Student: The target is a cytochrome c from Methylothermaceae. Its sequence, possibly just one domain, is: MNEARYSQSVFSQYQGRIAMTPKVFLFTGMLITVFGNALADVKEVVAYRQGVMKANAGHMAALKATLIGGQKQFLSQAVIHGEAIQKLAGSIPDMFPPGSTHRKSKATEAIWRNFEDFSAKAKNLERLAGEFVQAAKSGDEAAMTAAFKKLGKEGCSACHEAYRKD

The starting minibinder is: MLEAMLRAFRDDPGLAVYVFSKLADAWRRELEASGGRNRRMRRLFRRFEAAFREFERRFYQARSEDDQFRLARDFLRYYLRNF

The two are predicted to dock like this:
């Protein structure tokens, strides 16, 4: 029995009560359950996407040390960093369900006011990371450096300037 | 429980959007698990979802947290009255 069937079994118990005052018990019970979970869930959703953003920042820092900081012994690893950013970027919109913010979150409400544009910026970040991956596979350091700078400016900073509080 | 919800929504009005969004997800999953056979439940869900989408739209257009709280309070009252 999987998680979905267990959850549905709990709903079936509530629905058994529905025979007496079904509308009130079903909908009120669902609200109480969701509200009780939501207080903790929002903190964990914010923690999750902050972790993803820290991971991407770490990949960018490693690439900067390699390409700008002259640590060329790590050039062969650049593809791994670019692919990680690319894969994570494709899921960014899923990390921002409606109302998933609180006082410790750096996300602005502009994200949800302009979610289509926010999603387009995440898609652009994914594309720019893919362009960096292709440059890294070519072994052309000048192309890698140019793609890295474009990824940082047009991918990361452009989204942060529009949608992050700091 | 009502007082607790209102206090939470006043502290962080965005929590109301999250709560009702998750509530919509839970209803959708229940309807899918039943194969959509409960016609009354499906009609009620469509009314709830339409009202929630309008609440969400207004919430993100509001210019102050006080306005956002009033929208959340009014939507909670609407939900309790109608569902």
């Amino acid at each position: 029995m999987n998680e979905a069937r267990y959850s549905q079994s709990v709903f079936s118990q509530y629905q058994g009560r529905i025979a007496m005052t079904p509308k009130v018990f079903l909908f009120t019970g669902m609200l109480i359950t969701v509200f009780g979970n939501a207080l903790a869930d929002v903190k964990e959703v914010v923690a999750y996407r902050q972790g993803v953003m820290k991971a991407n920042a770490g990949h960018m820092a490693a690439l900067k040390a390699t390409l700008i900081g002259g640590q060329k012994q790590f050039l062969s690893q650049a593809v791994i960093h670019g692919e990680a950013i690319q894969k994570l970027a494709g899921s960014i919109p899923d990390m921002f369900p409606p109302g998933s913010t609180h006082r410790k979150s750096k996300a602005t409400e502009a994200i949800w006011r302009n979610f289509e544009d926010f999603s387009a910026k995440a898609k652009n970040l994914e594309r720019l990371a893919g362009e960096f991956v292709q440059a890294a596979k070519s072994g052309d350091e000048a192309a890698m450096t140019a793609a890295f700078k474009k990824l940082g400016k047009e991918g990361c900073s452009a989204c942060h300037e529009a949608y992050r509080k700091d | 429980m009502l007082e607790a919800m209102l206090r939470a929504f006043r502290d962080d009005p965005g929590l109301a959007v999250y709560v009702f969004s998750k509530l919509a997800d839970a209803w959708r999953r229940e309807l899918e698990a039943s194969g959509g056979r409960n016609r009354r439940m499906r009609r009620l869900f469509r009314r709830f979802e339409a009202a929630f989408r309008e609440f969400e739209r207004r919430f993100y257009q509001a210019r102050s947290e006080d306005d956002q709280f009033r929208l959340a309070r009014d939507f909670l009252r609407y939900y309790l009255r109608n569902f």

Where is the site?

Tutor: It spans a largely hydrophobic helical stretch, including Phe27, Leu31 and Phe35, the loop around Pro98, and nearby Glu109. All structures and binding outcomes here are computed, not measured.

Student: What does Phe9Leu/Leu15Arg/Gln68His do to the binder? Phe9 touches target Phe35, Leu15 meets Ala38 and Leu39, and Gln68 hydrogen-bonds to Glu109.

Tutor: Predicted affinity decreases sharply. Leu9 and Arg15 keep those partners, but His68 loses the hydrogen bond. That loss, or a charge against hydrophobic residues, may be responsible.

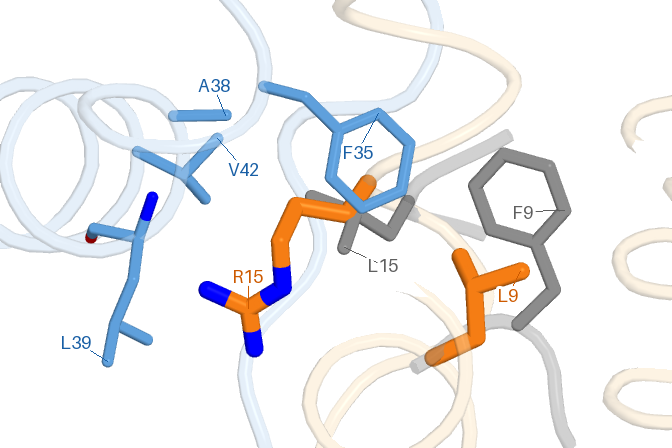
Leu15Arg and Phe9Leu near target Phe35, Ala38 and Leu39, with old side chains gray, new ones orange and target residues blue. Each close-up shows one of several predicted models, with close polar atoms joined by dashes; a bond that most other predictions lack is treated as absent in the text.

Student: And Val17Ala/Gln68Asn? Val17 rests on target Pro98 and Gly99, while Gln68 bonds to Glu109.

Tutor: This is a far poorer predicted binder. Ala17 only grazes the loop and Asn68 has no steady partner, so both may be too short.

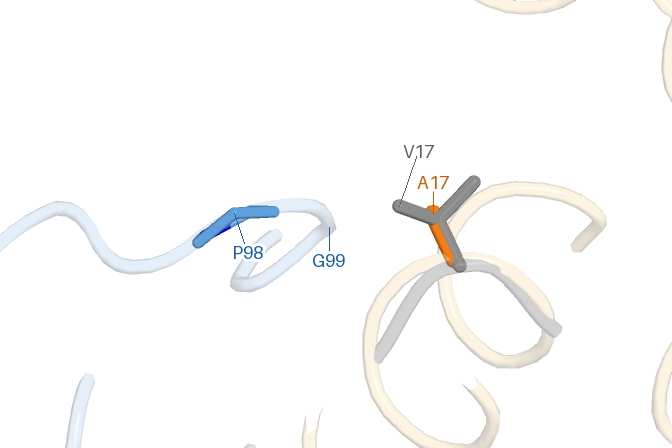
Val17Ala beside target Pro98 and Gly99.

Student: In Ala8Gln/Arg40Gly, the old residues touch target Phe35 and brush Lys23, respectively.

Tutor: Predicted affinity is essentially unchanged. Gln8 still meets Phe35, and Gly40 gives up a marginal contact. Both positions seem tolerant.

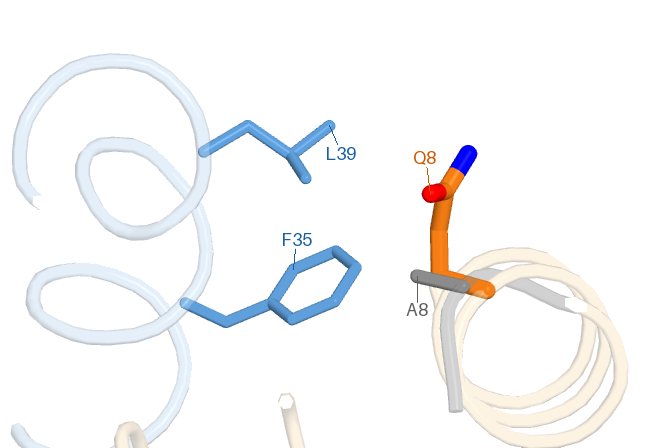
Ala8Gln near target Phe35 and Leu39.

Student: What about Arg40Lys/Tyr60Asp? Arg40 brushes target Lys23; Tyr60 lies against Trp112 and Arg113 and hydrogen-bonds to the Gly99 backbone.

Tutor: The pair is computed to be unfavorable. Lys40 has no steady contact, and Asp60 loses the bond and most of the packing. A short carboxylate probably cannot replace the ring.

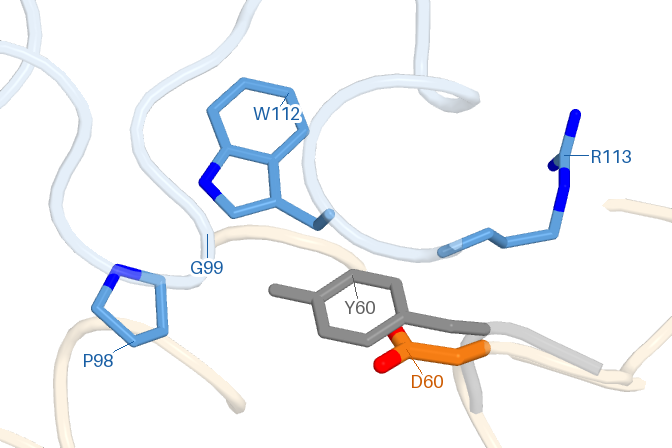
Tyr60Asp near target Gly99, Trp112 and Arg113.

Student: Met5 touches target Leu31, Ile32 and Phe35, and Val17 sits on Pro98 and Gly99. How does Met5Tyr/Val17Ile fare?

Tutor: Predicted affinity decreases. Ile17 keeps its partners, but Tyr5 misses Ile32, and binder Tyr79 and Phe83 stop packing against target Phe27. Added bulk may disturb the fit.

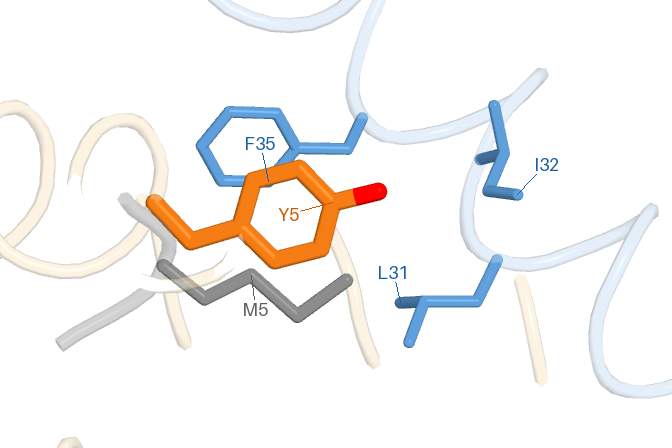
Met5Tyr beside target Leu31, Ile32 and Phe35.

Student: Take Asp12Asn/Asn38Asp/Met41Leu. Asp12 skims target Thr101 and His102, Asn38 has no steady partner, and Met41 touches target Phe27.

Tutor: This is a better predicted binder and becomes the template, replacing the starting design. Asn12 hydrogen-bonds to the Thr101 backbone and meets His102, Asp38 grazes Lys23, and Leu41 retains Phe27. Binder Tyr18 also gains a bond to target Asp41. An amide can donate a hydrogen bond where a carboxylate cannot, which may help, though no mutation is isolated.

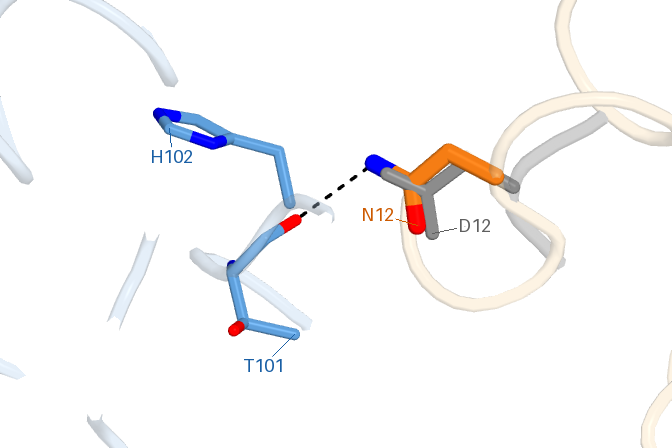
Asp12Asn beside target Thr101 and His102.

Student: And Leu2Val/Ala26Lys/Trp27Met? Leu2 has no steady contact, Ala26 skims target Met30, and Trp27 covers Phe27 and Met30.

Tutor: Predicted affinity holds level, so the template stays. Val2 remains uninvolved, Met27 keeps only Phe27, and Lys26 reaches Met30 and Val34. Gains and losses may cancel.

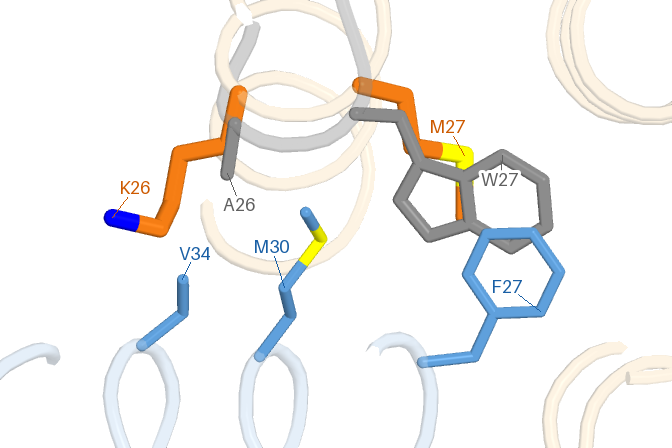
Trp27Met and Ala26Lys near target Phe27, Met30 and Val34.

Student: Binder Phe20 touches target Leu31, and Leu23 touches Met30 and Leu31. What happens with Phe20Ala/Leu23Lys?

Tutor: It is computed to be unfavorable. Both positions lose their packing, although the new lysine hydrogen-bonds to the target's Phe27 backbone. One polar bond probably cannot repay the lost hydrophobic cover.

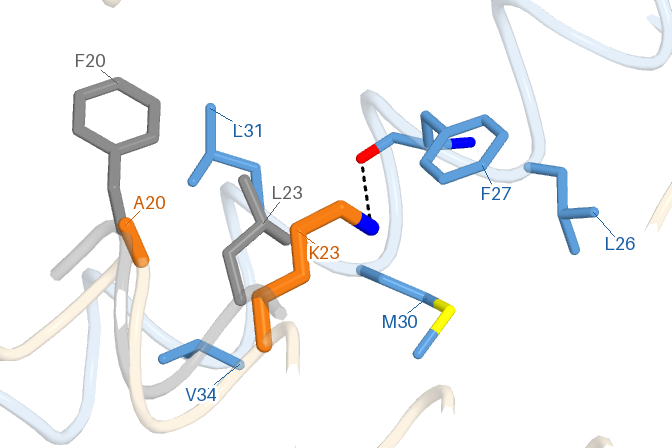
Leu23Lys and Phe20Ala near target Phe27, Met30 and Leu31.

Student: What of Asp11Ser/Leu76Phe/Leu80Asn? Asp11 forms a salt bridge with target Arg103, and both leucines graze Leu31.

Tutor: The result is a poorer predicted binder. Ser11 loses the bridge, while Phe76 and Asn80 remain marginal. The bridge also vanished harmlessly with Leu2Val/Ala26Lys/Trp27Met, so these contacts leave the cause unclear.

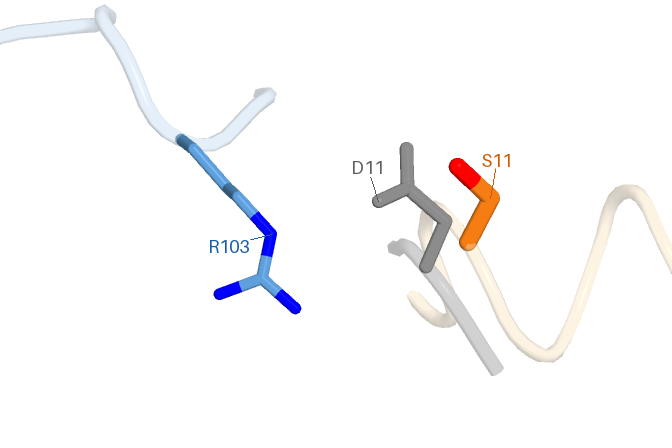
Asp11Ser near target Arg103.

Student: Consider Tyr18Met/Gln68Asn. Tyr18 touches target Ala38, Val42, Gly99 and Ser100 and bonds to Asp41; Gln68 bonds to Glu109.

Tutor: Predicted affinity decreases. Met18 keeps the same neighbors, but both hydrogen bonds go and the binder shifts. Their loss may outweigh a new salt bridge from binder Lys22 to target Asp41.

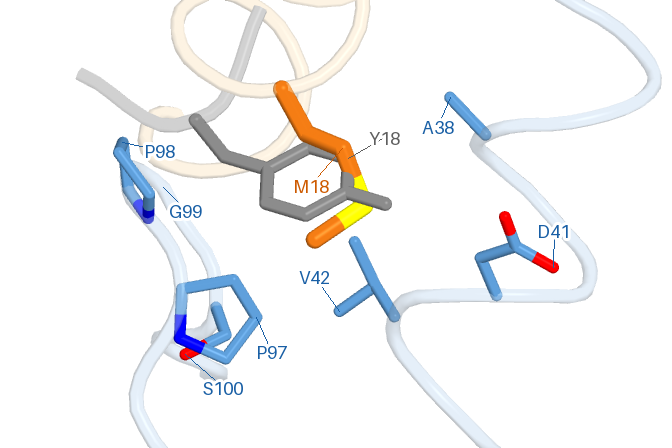
Tyr18Met among target Ala38, Asp41, Val42, Gly99 and Ser100.

Student: Binder Leu41 and Phe83 both contact target Phe27. How about Leu41Tyr/Phe83Lys?

Tutor: The pair is computed to be about neutral. Tyr41 keeps Phe27 and adds Leu26, while Lys83 moves to Val24. This edge seems adaptable.

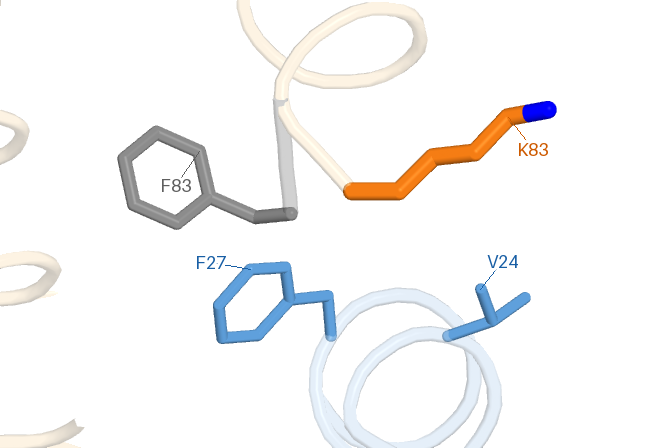
Phe83Lys near target Val24 and Phe27.

Student: And Gly14Asn/Ser21Tyr? Gly14 skims target Gly99, and Ser21 touches Pro98.

Tutor: Predicted affinity increases, making this the template. The binder shifts, with Asn14 meeting Gly99 and Thr101 and hydrogen-bonding to Glu109, and Tyr21 covering Pro97 and Pro98. Aromatic rings suit proline surfaces, and the amide adds a polar anchor, so either could contribute.

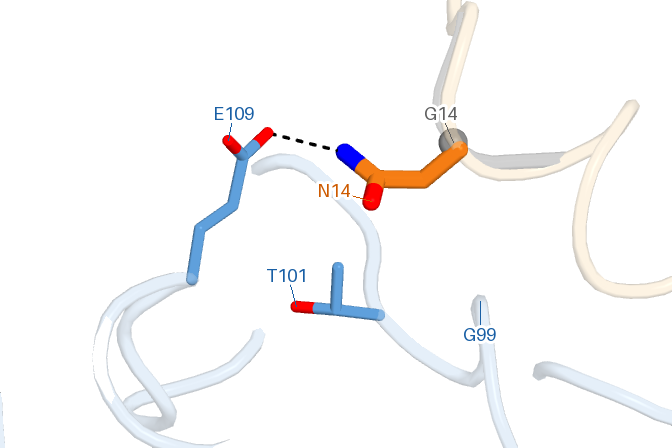
Gly14Asn near target Gly99, Thr101 and Glu109.

Student: What does Trp27Met/Glu30Tyr do? Trp27 covers target Phe27 and Met30, and Glu30 now has no steady contact.

Tutor: It is computed to be favorable and is carried forward. Met27 keeps Phe27, while Tyr30 lies against target Leu26 and Met30, plausibly suiting that hydrophobic patch better than glutamate. Trp27Met appeared earlier without a net gain, which points toward the tyrosine, though the accompanying mutations differed.

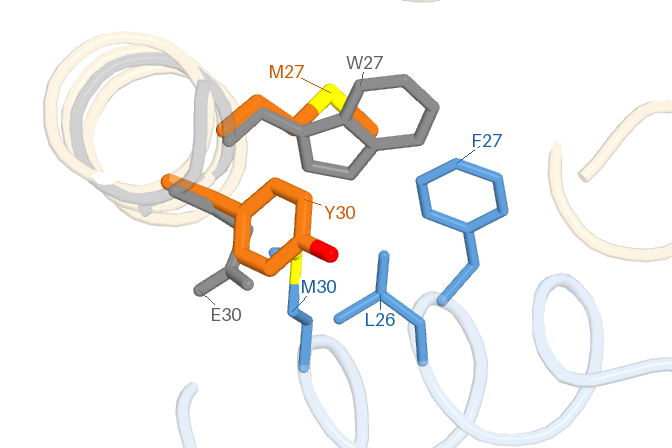
Glu30Tyr and Trp27Met beside target Leu26, Phe27 and Met30.

Student: In Val17Tyr/Lys22Glu, Val17 starts on target Pro98 and Gly99, and Lys22 grazes Val34.

Tutor: Predicted affinity decreases steeply. The new residues keep those contacts, but binder Asn14 loses Gly99 and Tyr21 loses Pro97. The ring may crowd the loop, or the charge reversal may be costly near target Asp41.

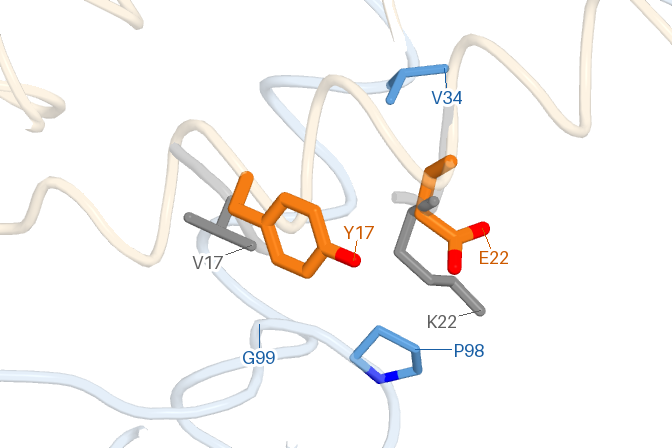
Val17Tyr and Lys22Glu near target Val34, Pro98 and Gly99.

Student: And Glu56Arg/Tyr60Phe? Glu56 skims target Pro98; Tyr60 bonds to the Gly99 backbone and touches Glu109, Trp112 and Arg113.

Tutor: Predicted affinity stays about the same, and the template stands. Arg56 settles against Pro98, while Phe60 keeps the packing without the bond. Given the aspartate result, the ring seems to matter more than its hydroxyl, unless Arg56 compensates.

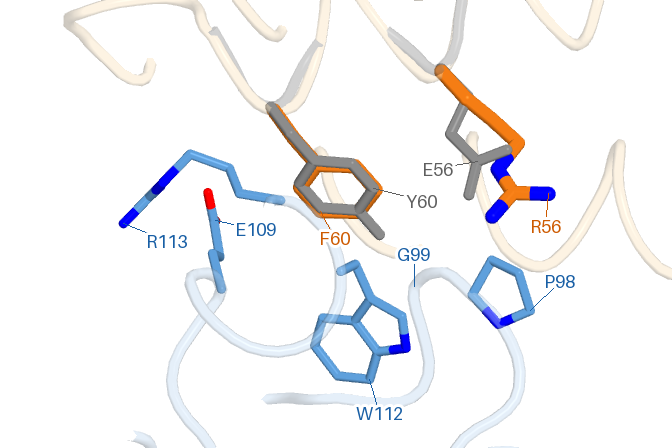
Tyr60Phe and Glu56Arg near target Pro98, Gly99, Glu109, Trp112 and Arg113, with the old binder laid onto the new pose.

Student: Which design is best overall?

Tutor: The one carrying Asp12Asn/Gly14Asn/Ser21Tyr/Trp27Met/Glu30Tyr/Asn38Asp/Met41Leu, a far better predicted binder than the start, with a confidently modelled interface: MLEAMLRAFRDNPNLAVYVFYKLADAMRRYLEASGGRDRRLRRLFRRFEAAFREFERRFYQARSEDDQFRLARDFLRYYLRNF

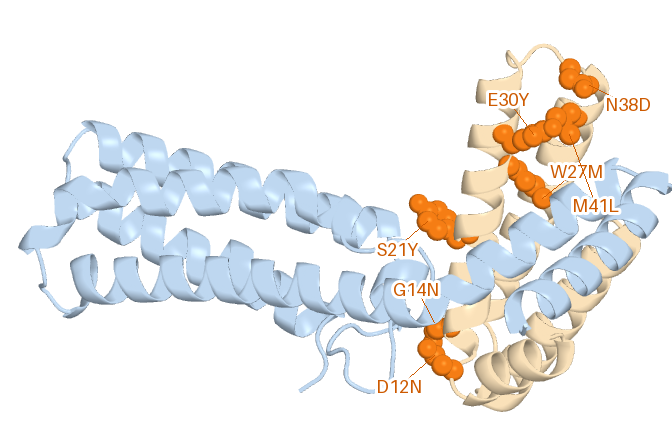
The final complex, with the target pale blue, the binder pale orange and side chains that differ from the start as orange spheres.

Student: So what does this target want?

Tutor: The predictions favor hydrophobic cover along its helix from Leu26 to Ala38, supplied by binder Met5, Phe9, Leu15, Leu23, Met27, Tyr30 and Tyr79. Around its loop, they favor binder Val17, aromatic rings at 21 and 60, and Tyr18 reaching across to target Asp41. They also favor binder amides: Asn12 for the target's Thr101 backbone, and Asn14 and Gln68 for its Glu109.

Since mutations came in groups, the cautions are inferences: avoid charges at binder positions 15 and 23, resizing Val17, shortening Gln68, and removing the rings at 18, 20 or 60.